Engineer: The target is an acyl-CoA thioester hydrolase from Chitinophagaceae: MSPVLTESANILVKFNEADPLGIVWHGHYIRYFEDGREAFGEKYGFRYLDIYKEGYTVPVVNVQCNYKRSLRYGDRVVVETTYVNTAAAKIRFEYKLYNFATGELVADGSSLQVFLDVATSSLQLTIPPFFEKWKAQHGQIIAPNNVKK

The starting design is a 73-residue minibinder: RGFSVAEILRELKRLYPDFNEADMPELEGVDSLSSEEIDRRVRSVMARNGITDEKFIRNFLDLLELAIELEAQ

A model of the two together, with the target as the first chain:
Amino acid sequence: MSPVLTESANILVKFNEADPLGIVWHGHYIRYFEDGREAFGEKYGFRYLDIYKEGYTVPVVNVQCNYKRSLRYGDRVVVETTYVNTAAAKIRFEYKLYNFATGELVADGSSLQVFLDVATSSLQLTIPPFFEKWKAQHGQIIAPNNVKK
Amino acid sequence: RGFSVAEILRELKRLYPDFNEADMPELEGVDSLSSEEIDRRVRSVMARNGITDEKFIRNFLDLLELAIELEAQ
């Protein structure tokens, strides 16, 4: 019974992101995910810099992407980034990428991040207090269905 | 560096310096077990070492199973 936290970014595909046939190399889709997280973080006060100021870094430890349709040079991609609440010291996002002009889904995916202490690089085994506060501020209730394999 | 079963266990020992070293192999050998078996073994080892904080144990289990899953890929 938690609000859905989501944000979209509109990104222009650049010349250097496409191959000679004008097709975007699949690796750049992961950077579009990162752009989505930046827009999400700006909206919800959850940017890498906000987290860093709390004493943590949040490296990505897993990324999955399902490629459905090509993007071409000159396309605009809409990156819809949704936070998925979890009961542990990790951050899950889900992504949907749309071609702006056609409205077609071109990719979807997910990512997981963990918390490291900035000073020691120690992996955090418990939810940082600022993250518990952030969850509470945004109505994110820890529920068993967010602890999935 | 980063995120692994080994790093999780290293951090466990840092947080609980009195953790019995003889119990560590039971936590290192869980990668072939089912989630239910991992849960039982971790909870048994935690109890033997006086770790009873349920929130900590649940977080530990979640991160451990994630690390196992990622290492199997």

How does it sit?

Analyst: All structures and changes in binding here are computed, not measured. The binder's first and fourth helices surround target Leu125 with Ile8, Glu11, Leu15, Phe56 and Leu63, while its loop residue Phe3 rests against target Val61, Val114 and Leu123. Along the fourth helix, Asn59 hydrogen-bonds to the backbone of target Ala89, Asp62 pairs with target Lys90, Leu66 meets target Leu112, and Leu70 meets target Val61 and Asn62.

Engineer: With that design as the parent, would L15F and L66R be expected to raise or lower binding?

Analyst: Lower it sharply, most likely. The leucines touch target Leu125 and Leu112, respectively, and the variant has no reliable pose. Phenylalanine may crowd the former, or target Lys90 may repel the arginine.

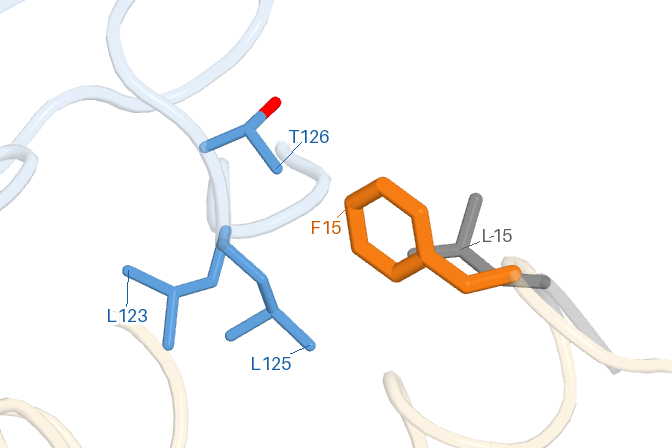
L15F overlaid on the parent's pose near target Leu123, Leu125 and Thr126, with the old side chain gray, the new orange and target residues blue. Each close-up shows one of several predicted models, with close polar atoms joined by dashes; the text follows the consensus of the predictions, so the two can differ.

Engineer: Would N59L with F60L be predicted to tighten or loosen the grip?

Analyst: Loosen it greatly, by prediction. The variant cannot be placed with confidence. Binder Phe60 only grazes target Leu125, so I suspect position 59, where leucine's side chain cannot hydrogen-bond to target Ala89.

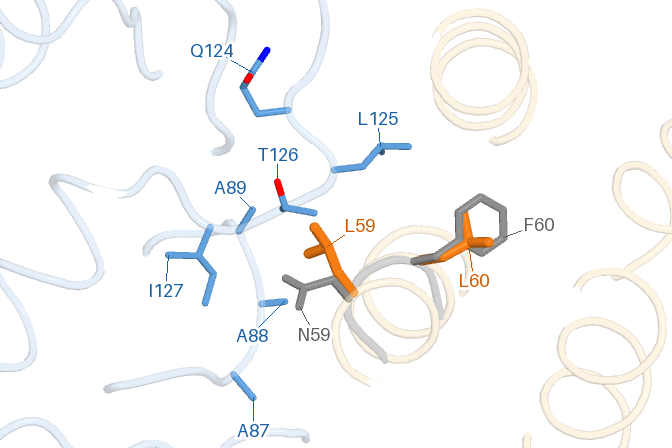
N59L and F60L on the parent's pose, near target Ala88, Ala89 and Leu125.

Engineer: What are L12I and F56V likely to do to binding?

Analyst: Likely diminish it severely. Binder Ile12 and Glu7 gain contact with target Leu125 and Leu123, respectively, but Val56 loses the phenylalanine's packing on target Leu125 and only brushes Thr126. Losing the ring may outweigh the gains.

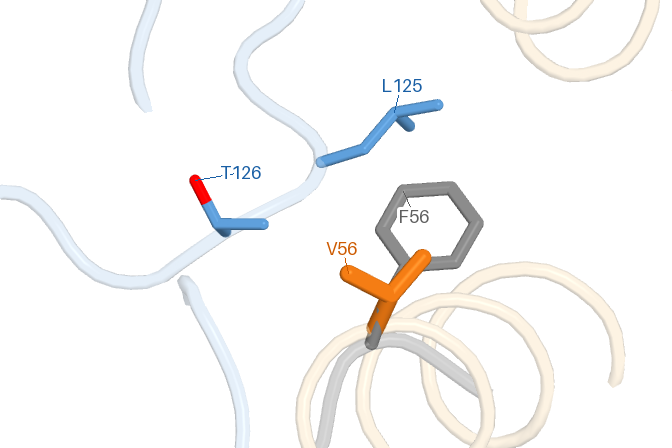
F56V beside target Leu125 and Thr126.

Engineer: Is predicted binding increased, decreased or unchanged with E11F and D62W?

Analyst: Greatly decreased, in the prediction. No dependable pose emerges. In the parent, Glu11 lies against target Leu123 and Leu125, and Asp62 pairs with target Lys90. Tryptophan cannot keep that salt bridge, and either ring may be too bulky.

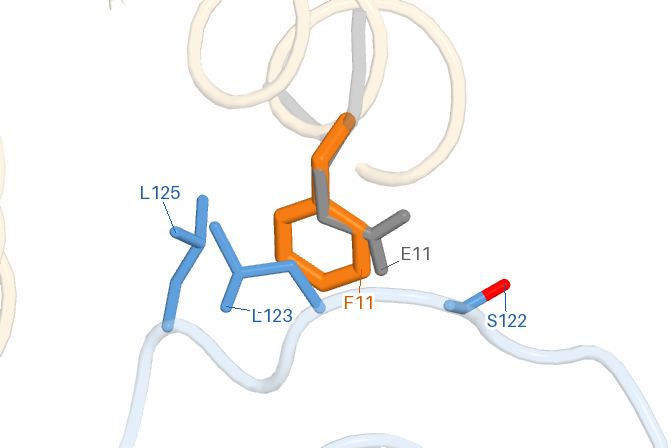
E11F on the parent's pose, near target Ser122, Leu123 and Leu125.

Engineer: Is E7R with L12Q expected to raise or lower binding?

Analyst: Lower it steeply, most likely. Binder Glu7 has no lasting contact, Leu12 only skims target Leu125, and the variant's placement is uncertain, so the contacts don't explain this loss.

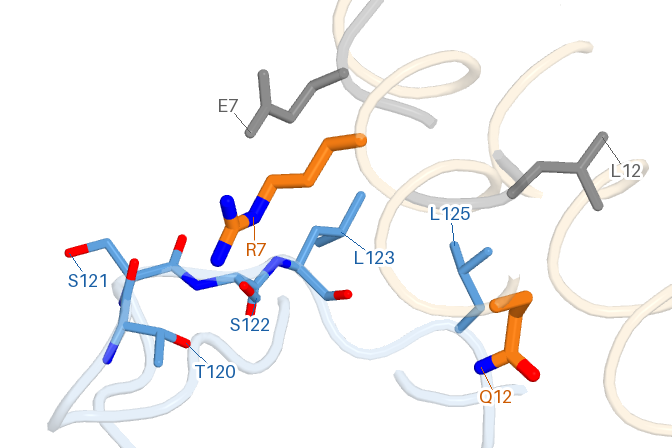
E7R and L12Q on the parent's pose, near target Ser122, Leu123 and Leu125.

Engineer: Would F3W and E11M tighten or loosen the predicted grip?

Analyst: Loosen it considerably, as modelled. Both original residues touch target Leu123, and the variant has no trustworthy pose. Tryptophan might not fit against target Val61 and Val114, though the methionine could also be responsible.

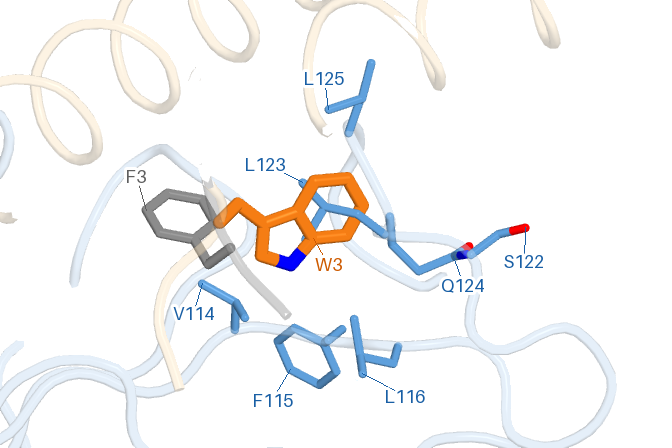
F3W on the parent's pose, near target Val114, Leu123 and Leu125.

Engineer: What are E65Q and L70I likely to do?

Analyst: Likely nothing to predicted binding, so the parent stays. Binder Gln65 gives up a faint contact with target Lys149, while Ile70 covers target Val61 and Asn62 as leucine does.

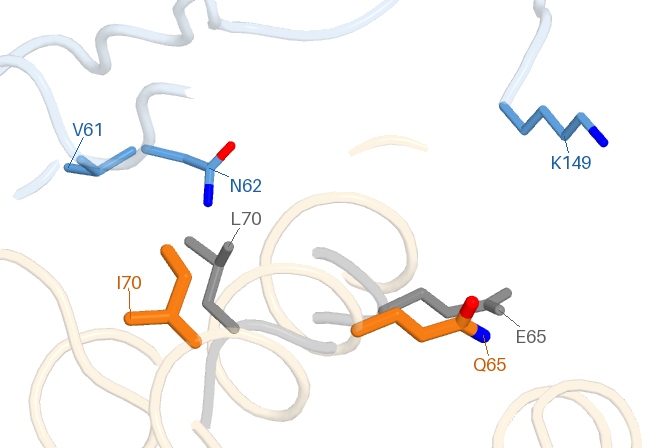
L70I and E65Q with target Val61, Asn62 and Lys149.

Engineer: How would you classify binding after N59S and L66D?

Analyst: Greatly increased, by prediction, and this becomes the parent. Binder Ser59 keeps asparagine's contacts with target Ala88 and Ala89 and adds a hydrogen bond to the Leu125 backbone. Binder Asp66 still touches target Leu112 and gains a salt bridge with Lys90.

Nearby, binder Leu63 now meets target Ala89 and Lys90, although Phe56 loses target Thr126 and Leu70 loses target Val61. A compact hydroxyl and a complementary charge plausibly seat the helix better, but the trial doesn't separate their effects.

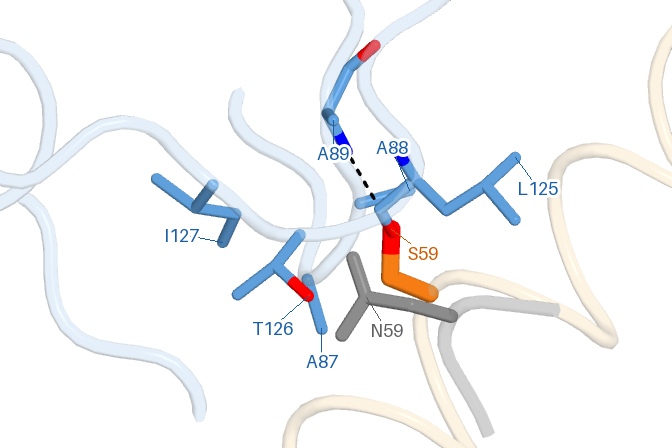
N59S among target Ala88, Ala89 and Leu125.

Engineer: Relative to this new parent, would E11D and S59V be expected to raise or lower binding?

Analyst: Lower it markedly, most likely. There is no reliable pose. Valine lacks the hydroxyl that suits the backbone of target Ala89 and Leu125, and the shorter aspartate may not reach target Leu123 and Leu125.

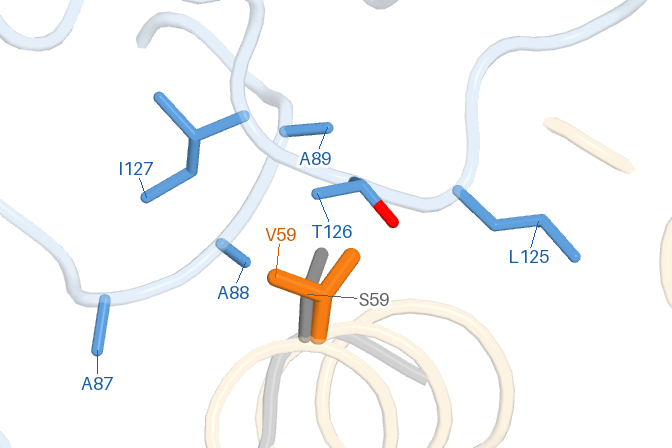
S59V on the parent's pose, near target Ala88, Ala89 and Leu125.

Engineer: Would L12N with L63Y tighten or loosen the modelled grip?

Analyst: A much looser grip is predicted, with no settled placement. Binder Leu63 sits among target Ala89, Lys90 and Leu125, where tyrosine may be too large. Binder Leu12 hardly reaches the target, but might support the binder's own fold.

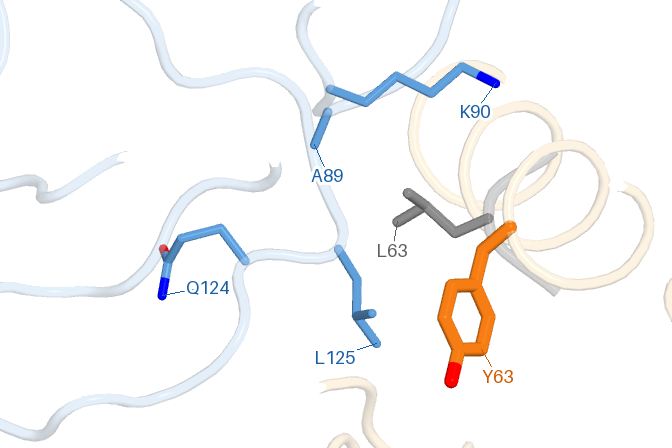
L63Y on the parent's pose, near target Ala89, Lys90 and Leu125.

Engineer: What are E11A and D66A likely to do to binding?

Analyst: Likely diminish it greatly. The pose is uncertain, but alanine cannot replace binder Asp66's salt bridge with target Lys90, and it offers less surface than Glu11 to target Leu123 and Leu125.

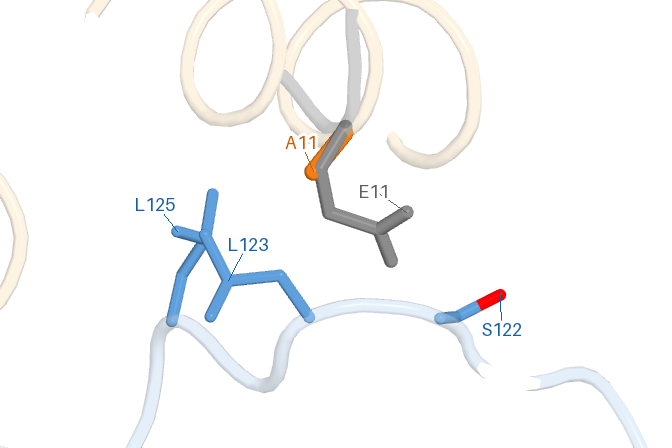
E11A on the parent's pose, near target Ser122, Leu123 and Leu125.

Engineer: Classify predicted binding with E11D and D62Y: increased, decreased or unchanged?

Analyst: Sharply decreased, as computed. The binder shifts, and neither new residue holds a steady contact. Its position 11 loses target Leu123 and Leu125, and position 62 loses target Ala88 and the Lys90 salt bridge. Either loss could unseat it.

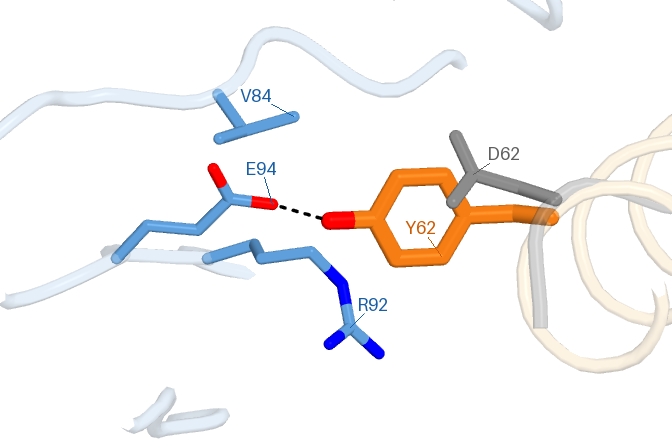
D62Y with the old binder laid onto the new pose, near target Val84, Arg92 and Glu94.

Engineer: Would E11Q and D62E be expected to raise or lower binding?

Analyst: Raise it, most likely, and both edits join the parent. Binder Gln11 keeps glutamate's packing on target Leu123 and Leu125, suggesting that length matters more there than charge. Binder Glu62 retains target Ala88 and the Lys90 salt bridge, adds packing against Ala87, Lys90 and Val147, and hydrogen-bonds to the Ala87 backbone. Its extra reach may explain the gain, though neither edit is tried alone.

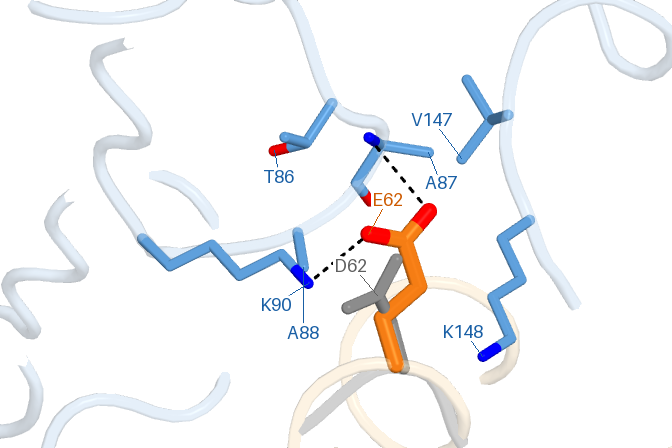
D62E among target Ala87, Ala88, Lys90 and Val147.

Engineer: Would R1V and D66F be expected to tighten or loosen that parent's grip?

Analyst: Loosen it substantially, by prediction. Binder Val1 finds target Pro59, where arginine has no steady partner. Binder Phe66 touches target Asn62 and Leu112 but forfeits the salt bridges that Asp66 now makes with target Lys90 and Arg92. Added packing apparently cannot replace that charge pairing.

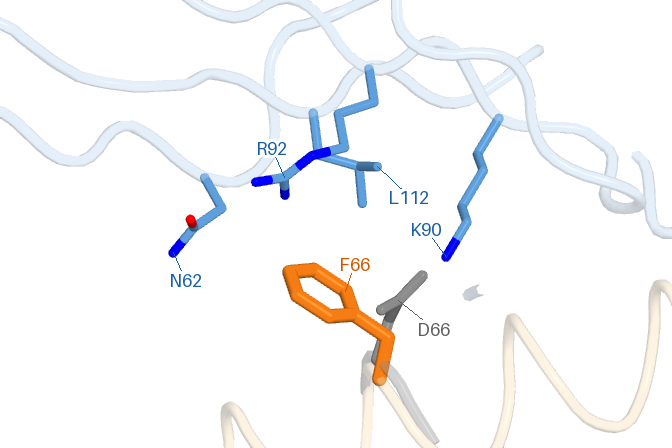
D66F among target Asn62, Lys90, Arg92 and Leu112.

Engineer: What's the likely effect of G2P with F60V?

Analyst: Likely none on predicted binding, and neither is kept. Binder Pro2 brushes target Leu123, unlike glycine, and Val60 meets target Leu125 more fully than phenylalanine, without evident benefit.

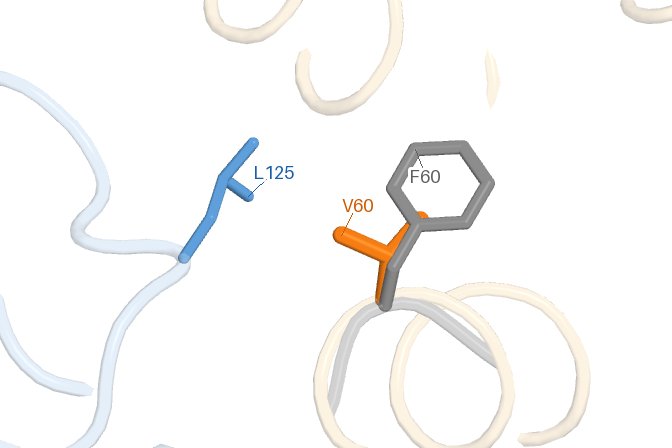
F60V beside target Leu125.

Engineer: Is computed binding increased, decreased or unchanged with R1E and L63D?

Analyst: Heavily decreased, in the prediction, and no convincing pose appears. Binder Arg1 has no stable contact to lose, so the likelier cause is replacing Leu63 with a charge beside the target's nonpolar Ala89 and Leu125.

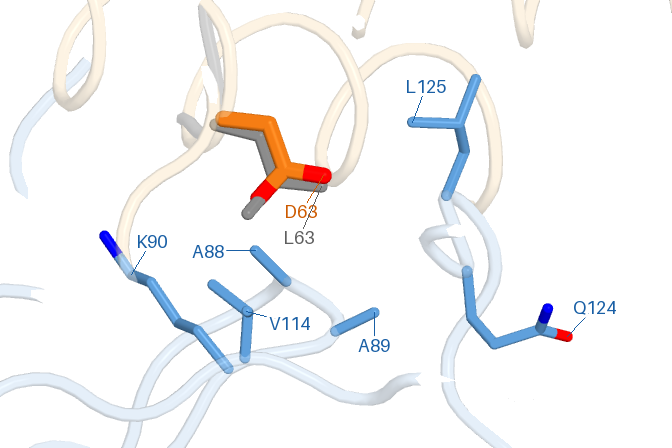
L63D on the parent's pose, near target Ala89, Lys90 and Leu125.

Engineer: On the current parent, would E65Q and L70I be predicted to raise or lower binding?

Analyst: Neither; binding is expected to stay about level, so the parent stands. Binder Gln65 sits more firmly against target Lys149, Ile70 adds target Val61 to its Asn62 contact, and Gln73 hydrogen-bonds to target Asn62. These additions seem to count for little.

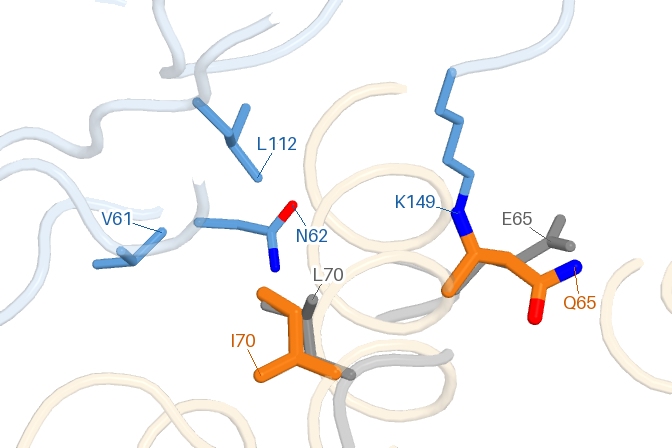
L70I and E65Q with target Val61, Asn62, Leu112 and Lys149.

Engineer: Which design is best overall?

Analyst: The one carrying E11Q, N59S, D62E and L66D, which has a confidently modelled interface and is predicted to bind far better than the start: RGFSVAEILRQLKRLYPDFNEADMPELEGVDSLSSEEIDRRVRSVMARNGITDEKFIRSFLELLEDAIELEAQ

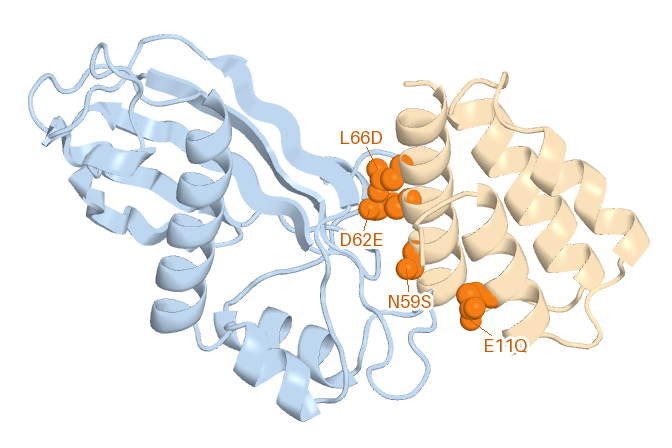
The final complex, with the target pale blue, the binder pale orange and the side chains changed by E11Q, N59S, D62E and L66D as orange spheres.

Engineer: What does this target want from a binder?

Analyst: The predictions favor close packing around target Leu123 and Leu125, supplied by the binder's hydrophobic Phe3, Ile8, Leu15, Phe56 and Leu63, with glutamine or glutamate at 11. They favor a small hydrogen-bonding residue at binder position 59, where serine reaches the backbone of target Ala89 and Leu125. They also favor acids facing the basic patch: binder Glu62 by target Lys90, and binder Asp66 by target Lys90 and Arg92.

Because the edits come in pairs, blame for any one is an inference. Still, the predictions argue against hydrophobic residues at binder position 59, removing either acid, shrinking Phe56, enlarging Phe3, shortening residue 11 or making it hydrophobic, and putting bulk or charge at 63. Every variant replacing binder Leu12 also fares poorly, while the edits tried at 2, 65 and 70, and valine at 60, make little predicted difference.